# Substitutions in a minibinder against an Actinomadura anti-anti-sigma regulatory factor

Target, an anti-anti-sigma regulatory factor from Actinomadura (possibly a single domain): MRTPFTTPSGISVKFSPRQTVLRLPAVFGLANYDDLRDCSRRLLDDGTPAMVLDLTGCEYCDPSTMEAILRLHIHVSEVDTPLSLRLPASGTVPRVCATTGVSRVVPVEETGADGPPTHLHGRFRR

Starting binder, 91 residues: LEEILKLLKQMRDEGFNEGVQVILLKILRRYREIGKDLSEEIQRKVNDVFWDIIDLIADLQEEGLSPEEIARRFSEEMDEIIKKFKEIISQ

Predicted starting complex, target first:
Amino acid sequence: MRTPFTTPSGISVKFSPRQTVLRLPAVFGLANYDDLRDCSRRLLDDGTPAMVLDLTGCEYCDPSTMEAILRLHIHVSEVDTPLSLRLPASGTVPRVCATTGVSRVVPVEETGADGPPTHLHGRFRR
Amino acid sequence: LEEILKLLKQMRDEGFNEGVQVILLKILRRYREIGKDLSEEIQRKVNDVFWDIIDLIADLQEEGLSPEEIARRFSEEMDEIIKKFKEIISQ
């Protein structure tokens, strides 16, 4: 089993027999894209059986993150590797995933025990 | 940024339809290609514009407005968004 590590931009990578989990840092955006792309490509080349992109610790992602997620989805699909998302229960991250359509394209893990789905209304902006 | 402005105008001109998310993702993809060369201040302002678009789309998807009212509101708010974006690129 490979040792977990953190990429230069703060992406945390943890290995298990069934999957590799890439946890995004609290702030993710434009500056982190190359790191995600390069890291995920290496993991796919190494033959990970499945990949999870974990945004539950992400407090802010800029809107371009959604295109980065779609790009990753395309890459994993080309090598028949499953990809799923873990989203925070509420806030701007699940809202933007729903509004852009990303959460309809990329499977989202549901814990079921965390409570009802949150509708994205009346969001706050900086 | 001029290419993104063209896409914003295209989004406004095509109206609120099922293709709006496709154009939005094209804008985000183009921004992801060029945006890291911009200052942090400009990046923040551009992200604010993108959030305005996301908020508009989300609001119109959930409101029970007539198709005609949705189209009018989308066009009017996109005009304001485009004006804001033009101000950013003129800095």

The target site was largely helical. Pro63, Leu70, Val96, Thr99 and Thr100 offered nonpolar surface, with the charged Asp62, Glu67, Arg71 and Arg95 nearby and Leu30, Tyr33 and Asp34 forming an adjoining patch. The binder met this site with its second and third helices.

All structures and effects described here were predicted by a model and may not reflect real binding. A script chose the substitutions, and each candidate was built from and compared with the incumbent, the best design up to that point.

## The end of binder helix 3

Were D55Q and A58S adopted, the target would be held about equally tightly, according to the prediction. Binder Asp55 had formed a salt bridge with target Arg95, which the neutral Gln55 only grazed. Binder Ala58 had just reached target Thr99, whereas Ser58 rested against Arg95. Either the salt bridge mattered little or the new contact offset its loss. The starting design remained the incumbent.

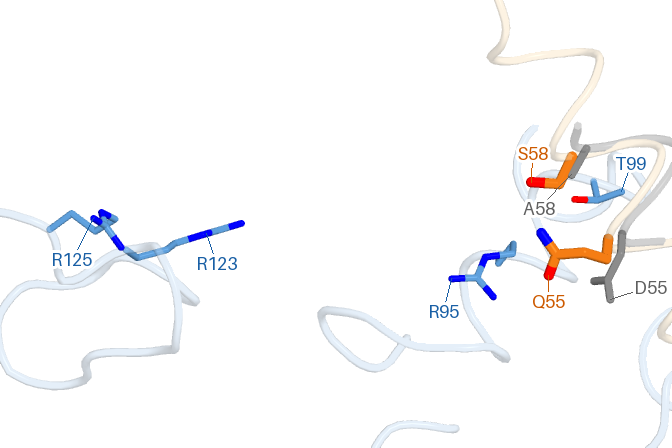
D55Q and A58S near target Arg95 and Thr99, with old side chains in gray, new ones in orange and target residues in blue. Dashes in these pictures mark polar contacts in a single prediction; some don't hold up in repeat predictions, and the text doesn't count them.

The next candidate combined D59E and E62K, and predicted binding held steady. Neither binder position, one in helix 3 and one in the following loop, kept a consistent contact with the target before or after. This probably explains why even a charge reversal had no clear effect. Neither substitution was kept.

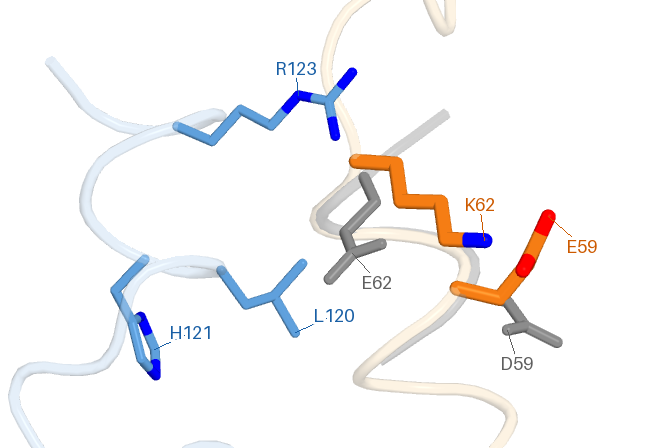
D59E and E62K, shown with target Leu120, His121 and Arg123.

## The surface around target Leu70 and Arg95

With L25F and A58E, the binder was predicted to bind the target far more tightly. In helix 2, binder Leu25 had packed only against target Leu70, but Phe25 spread across Met66, Glu67, Leu70, Thr100 and Val102. A broad aromatic ring suits such a mostly nonpolar surface, covering area that leucine cannot reach.

In helix 3, binder Glu58 lay against target Arg95 and Thr99 and formed a salt bridge with the arginine, which alanine could not do. Binder Leu28 also shifted from target Ser64 to Glu67, and binder Trp51 from target Tyr60 to Asp62. This candidate alone could not apportion the credit. It became the incumbent, and both substitutions were carried forward.

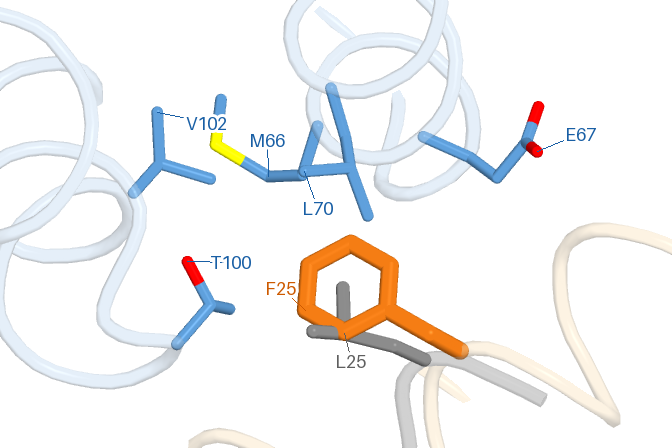
L25F with target Met66, Glu67, Leu70, Thr100 and Val102.

## The polar margins of the site

Carrying R32E, the modelled complex appeared about as stable as the incumbent. Binder Arg32 had formed a salt bridge with target Glu67 but sat close to the positive Arg71. Glu32 still packed against target Leu30 and Tyr33, and binder Arg29 took over the bridge to Glu67. However, the new carboxylate lay near target Asp34, so one repulsion seemed to have replaced another. Arg32 was retained.

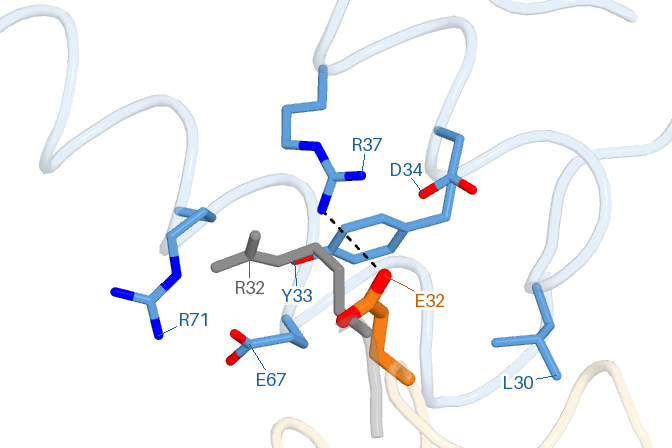
R32E with target Leu30, Tyr33, Asp34, Glu67 and Arg71.

For N47V with E58A, the computed verdict was neutral. Binder Asn47 had packed against target Pro63, while Val47 only brushed Tyr60, Asp62 and Pro63. Binder Ala58 kept contact with target Thr99 but gave up Arg95 and its salt bridge. Unless the valine compensated, that bridge was dispensable, which pointed to Phe25 as the main source of the earlier gain. The incumbent stood.

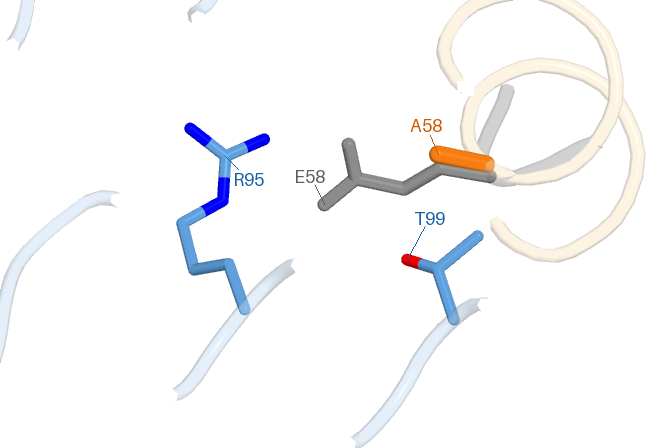
E58A with target Arg95 and Thr99.

The candidate with Q21T showed essentially no change from the incumbent in predicted binding. In helix 2, binder Gln21 had hydrogen-bonded to the backbone of target Thr99 and packed against Thr100. The shorter threonine kept only the packing. The hydrogen bond may have been worth little because water can satisfy the same groups. Gln21 stayed.

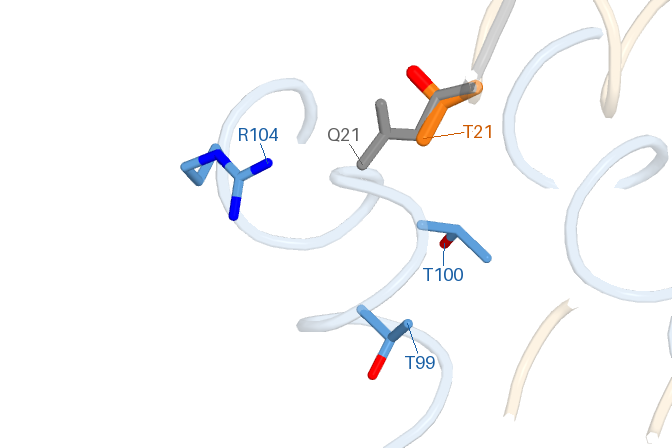
Q21T with target Thr99, Thr100 and Arg104.

## Binder helix 2 opposite target Glu67

Were F25N adopted, the target would be expected to be held much more weakly. Binder Asn25 hydrogen-bonded to the backbone of target Thr100, but the ring's packing across Met66, Glu67, Leu70, Thr100 and Val102 was gone. Hydrogen bonds gained elsewhere, from binder Gln21 to target Arg104 and binder Asn47 to target Asp62, did not compensate. This single substitution isolated the value of Phe25 and suggested that the surface needed nonpolar cover. It was discarded.

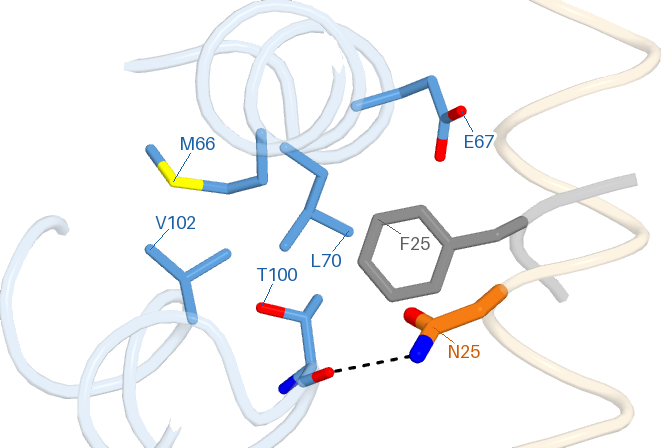
F25N with target Met66, Glu67, Leu70, Thr100 and Val102.

R29N and E58V were examined together, and predicted binding worsened sharply. Binder Arg29 had lain against target Glu67, near the like charge of Arg71, and binder Glu58 had paired with target Arg95. The model could not place this candidate on the target reliably, so no new contacts could be read. The earlier tolerance of alanine at position 58 cast some suspicion on R29N, but valine is also a poorer helix former than alanine. The cause remained unresolved, and neither substitution was kept.

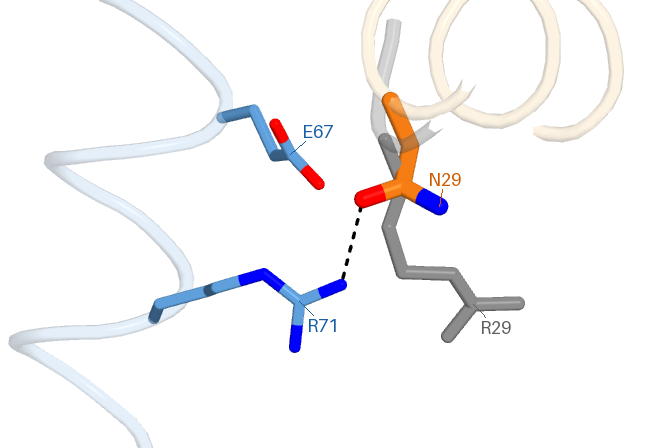
R29N with target Glu67 and Arg71.

With F25L and Y31Q, the binder appeared in the model to bind far less tightly. Binder Leu25 again reached only target Leu70, as in the starting design. Binder Tyr31 had packed against target Leu30, whereas Gln31 hydrogen-bonded to Ser64, and binder Lys36 lost its contact with Leu30 too. Both substitutions removed an aromatic ring from a nonpolar partner, so either could have contributed. The incumbent was unchanged.

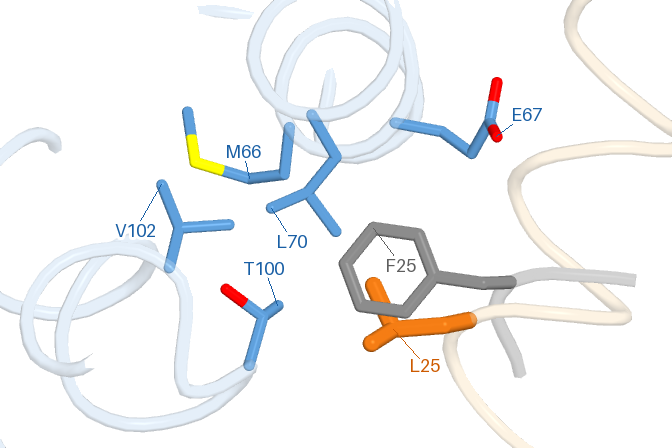
F25L with target Met66, Glu67, Leu70, Thr100 and Val102.

## Around target Asp62 and Pro63

Carrying N47Y, the predicted complex appeared much less stable than the incumbent. Where binder Asn47 had touched target Pro63, Tyr47 lay against Asp62 and hydrogen-bonded to it, while binder Trp51 lost its own contact with Asp62. Since the compact valine had been tolerated here, the bulk of tyrosine may have disturbed the seating of helix 3. Asn47 was retained.

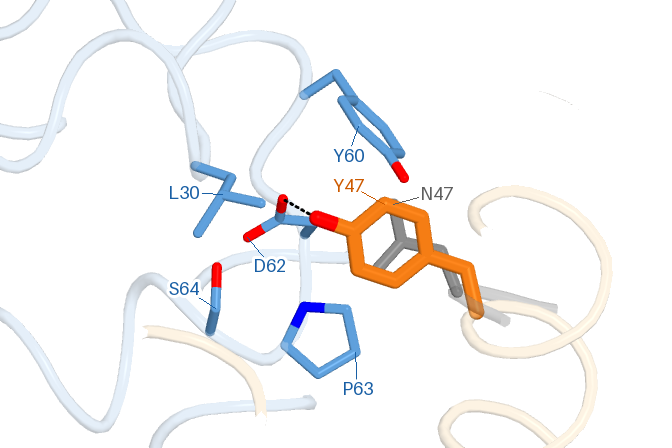
N47Y with target Tyr60, Asp62, Pro63 and Ser64.

For F25M with F50W, the computed verdict was a loss. Binder Met25 kept target Met66, Glu67 and Leu70 but did not reach Thr100 or Val102. In helix 3, binder Trp50 packed against target Pro63 as Phe50 had, finding no new partner. The reduced cover at position 25 fitted the asparagine and leucine results, although the larger ring at position 50 could also have been costly. Both phenylalanines stayed.

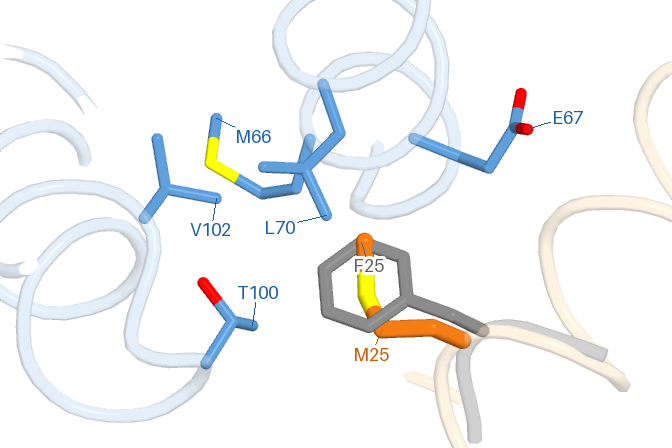
F25M with target Met66, Glu67, Leu70, Thr100 and Val102.

The candidate with L28M was a large regression from the incumbent in predicted binding. In helix 2, binder Leu28 had packed against target Pro63 and Glu67, whereas Met28 touched Pro63 and Met66. Its neighbours rearranged, with binder Arg32 leaving target Leu30, binder Asn47 leaving target Pro63 and binder Trp51 leaving target Asp62. The branched shape of leucine may have set the fit of both helices in a way that the longer, flexible methionine could not. Leu28 was kept.

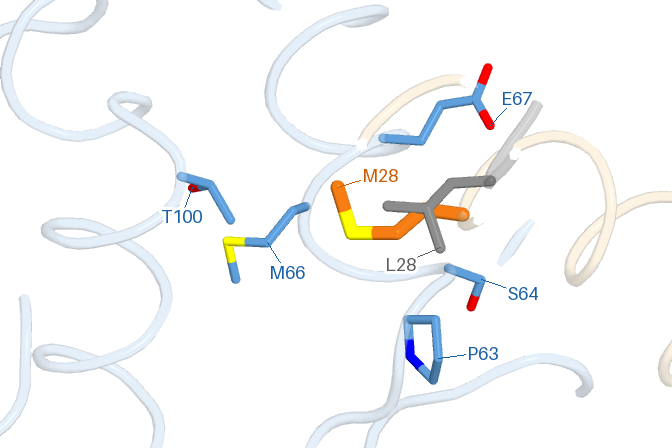
L28M with target Pro63, Ser64, Met66 and Glu67.

Were Q43E adopted, the model indicated, the target would be held more weakly. In helix 3, binder Gln43 had made only marginal contact with target Leu30. Glu43 placed a negative charge near target Asp62, and binder Trp51 lost contact with that aspartate. Because glutamine and glutamate are nearly the same shape, repulsion was the likeliest cause. The substitution was dropped.

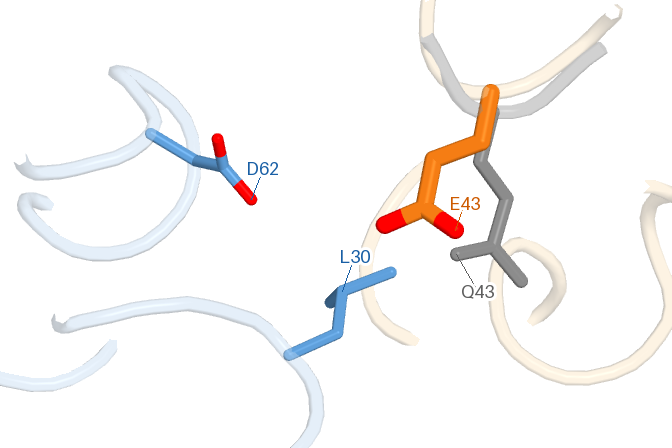
Q43E with target Leu30 and Asp62.

## The flanks at target Thr99 and Tyr33

Q21L was paired with F50Y, and predicted binding worsened. Binder Leu21 kept the packing against target Thr100 but could not hydrogen-bond to the Thr99 backbone. Binder Tyr50 stayed on target Pro63, while binder Arg32 left target Leu30. Threonine at position 21 had lost the same hydrogen bond harmlessly, so the cost may have come from leucine's greater nonpolar bulk or tyrosine's added hydroxyl. The contacts did not distinguish these, and the incumbent stood.

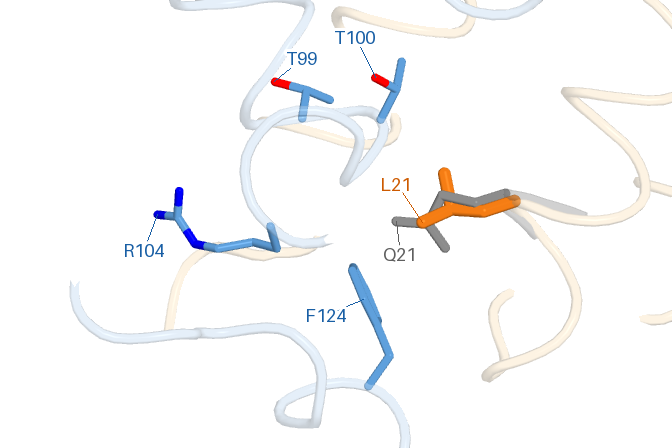
Q21L with target Thr99, Thr100 and Arg104.

With R32W and I54L, the binder was predicted to bind less tightly. Binder Trp32 gave up target Leu30 and the Glu67 salt bridge, instead packing against Tyr33 and Arg37 and hydrogen-bonding to Asp34. In helix 3, binder Ile54 had covered target Pro63, Val96 and Thr99, but Leu54 kept only Pro63 and met Phe124. Uncovering Val96 and Thr99 was a plausible cost, though crowding by the tryptophan could not be excluded. Neither substitution was carried forward.

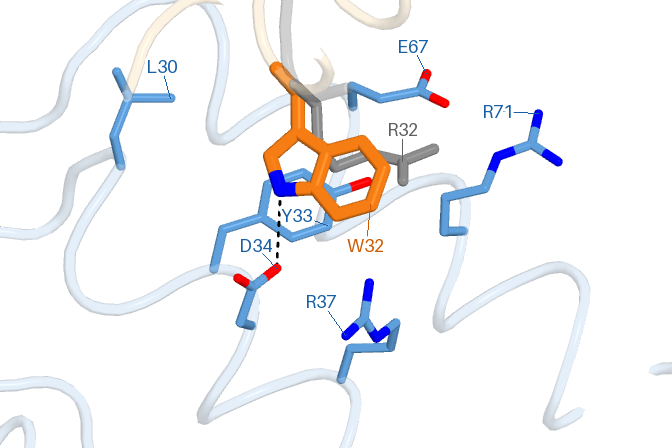
R32W with target Tyr33, Asp34, Arg37 and Glu67.

Carrying R32S, the modelled complex appeared more stable than the incumbent. Binder Ser32 touched only target Tyr33, giving up Leu30 and the Glu67 salt bridge, and binder Asn47 also lost contact with target Pro63. Yet the repulsion from target Arg71 disappeared without the conflict with Asp34 that glutamate had brought, or the bulk of tryptophan. A small, neutral side chain therefore seemed to suit this patch of mixed charge. The candidate became the incumbent.

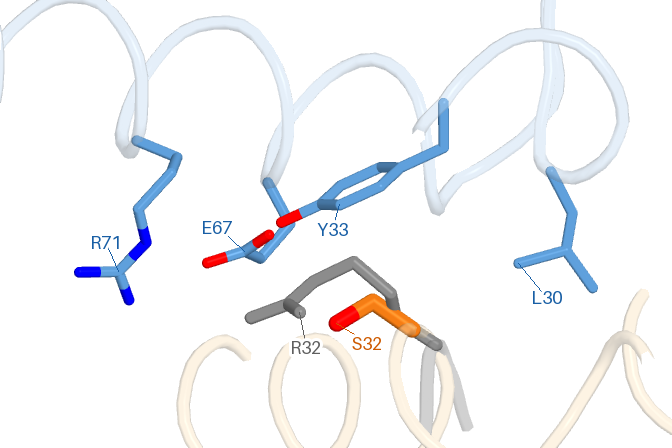
R32S with target Leu30, Tyr33, Glu67 and Arg71.

For F50Q with I54V, the computed verdict was a large loss. Binder Gln50 still touched target Pro63, and binder Val54 still touched Pro63, Val96 and Thr99, although binder Trp51 lost target Asp62. Such similar contacts did not explain the size of the drop. Both substitutions reduced nonpolar bulk, which may have loosened packing against the target or within the binder. Neither was kept.

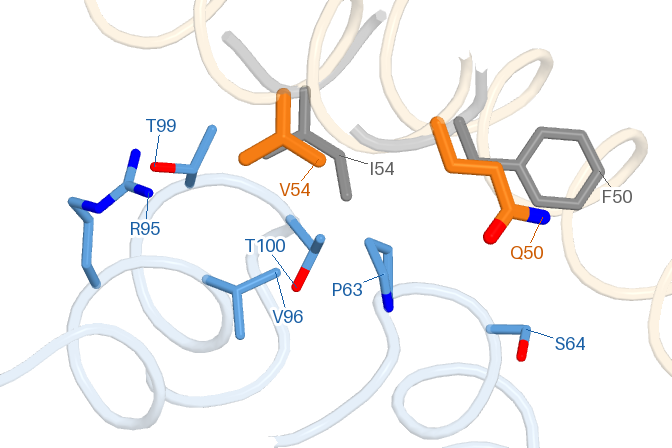
I54V and F50Q with target Pro63, Val96 and Thr99.

## The resulting interface

The best design overall carried L25F, R32S and A58E. It was predicted to bind far better than the starting design, and its interface was modelled with confidence.

Final binder: LEEILKLLKQMRDEGFNEGVQVILFKILRRYSEIGKDLSEEIQRKVNDVFWDIIDLIEDLQEEGLSPEEIARRFSEEMDEIIKKFKEIISQ

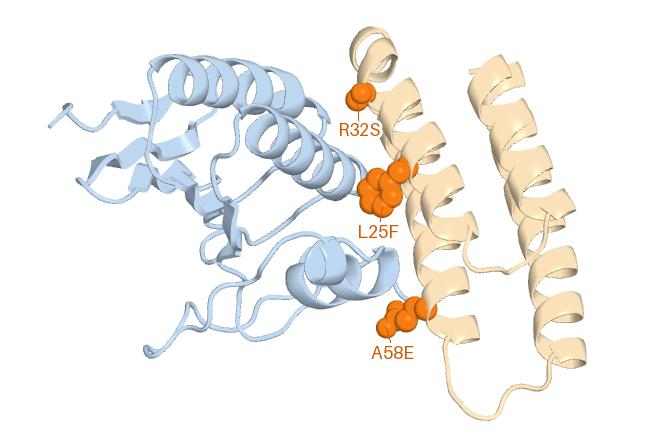
The final complex, with the target in pale blue, the binder in pale orange and side chains that differ from the start as orange spheres.

The predictions favored, above all, well-fitted nonpolar side chains. Binder Phe25 covered the target surface from Met66 and Leu70 to Thr100 and Val102, and every candidate that replaced it fared worse. Binder Leu28, against target Pro63 and Glu67, was strongly preferred to methionine. Binder Phe50, Trp51 and Ile54 gathered around target Pro63, with the latter two extending to Val96. Keeping Phe50 and Ile54 was favored, though they were changed only alongside other substitutions, as were binder Arg29 and Tyr31. Trp51 was never varied.

At the margins, the predictions favored a small, neutral residue at binder position 32, a compact one at 47 and no negative charge at 43, near target Asp62. Salt bridges to target Arg95 and the hydrogen bond from binder Gln21 appeared optional. The changes to avoid were those that brought like charges together, added bulk beside target Asp62 or traded broad nonpolar packing for a hydrogen bond.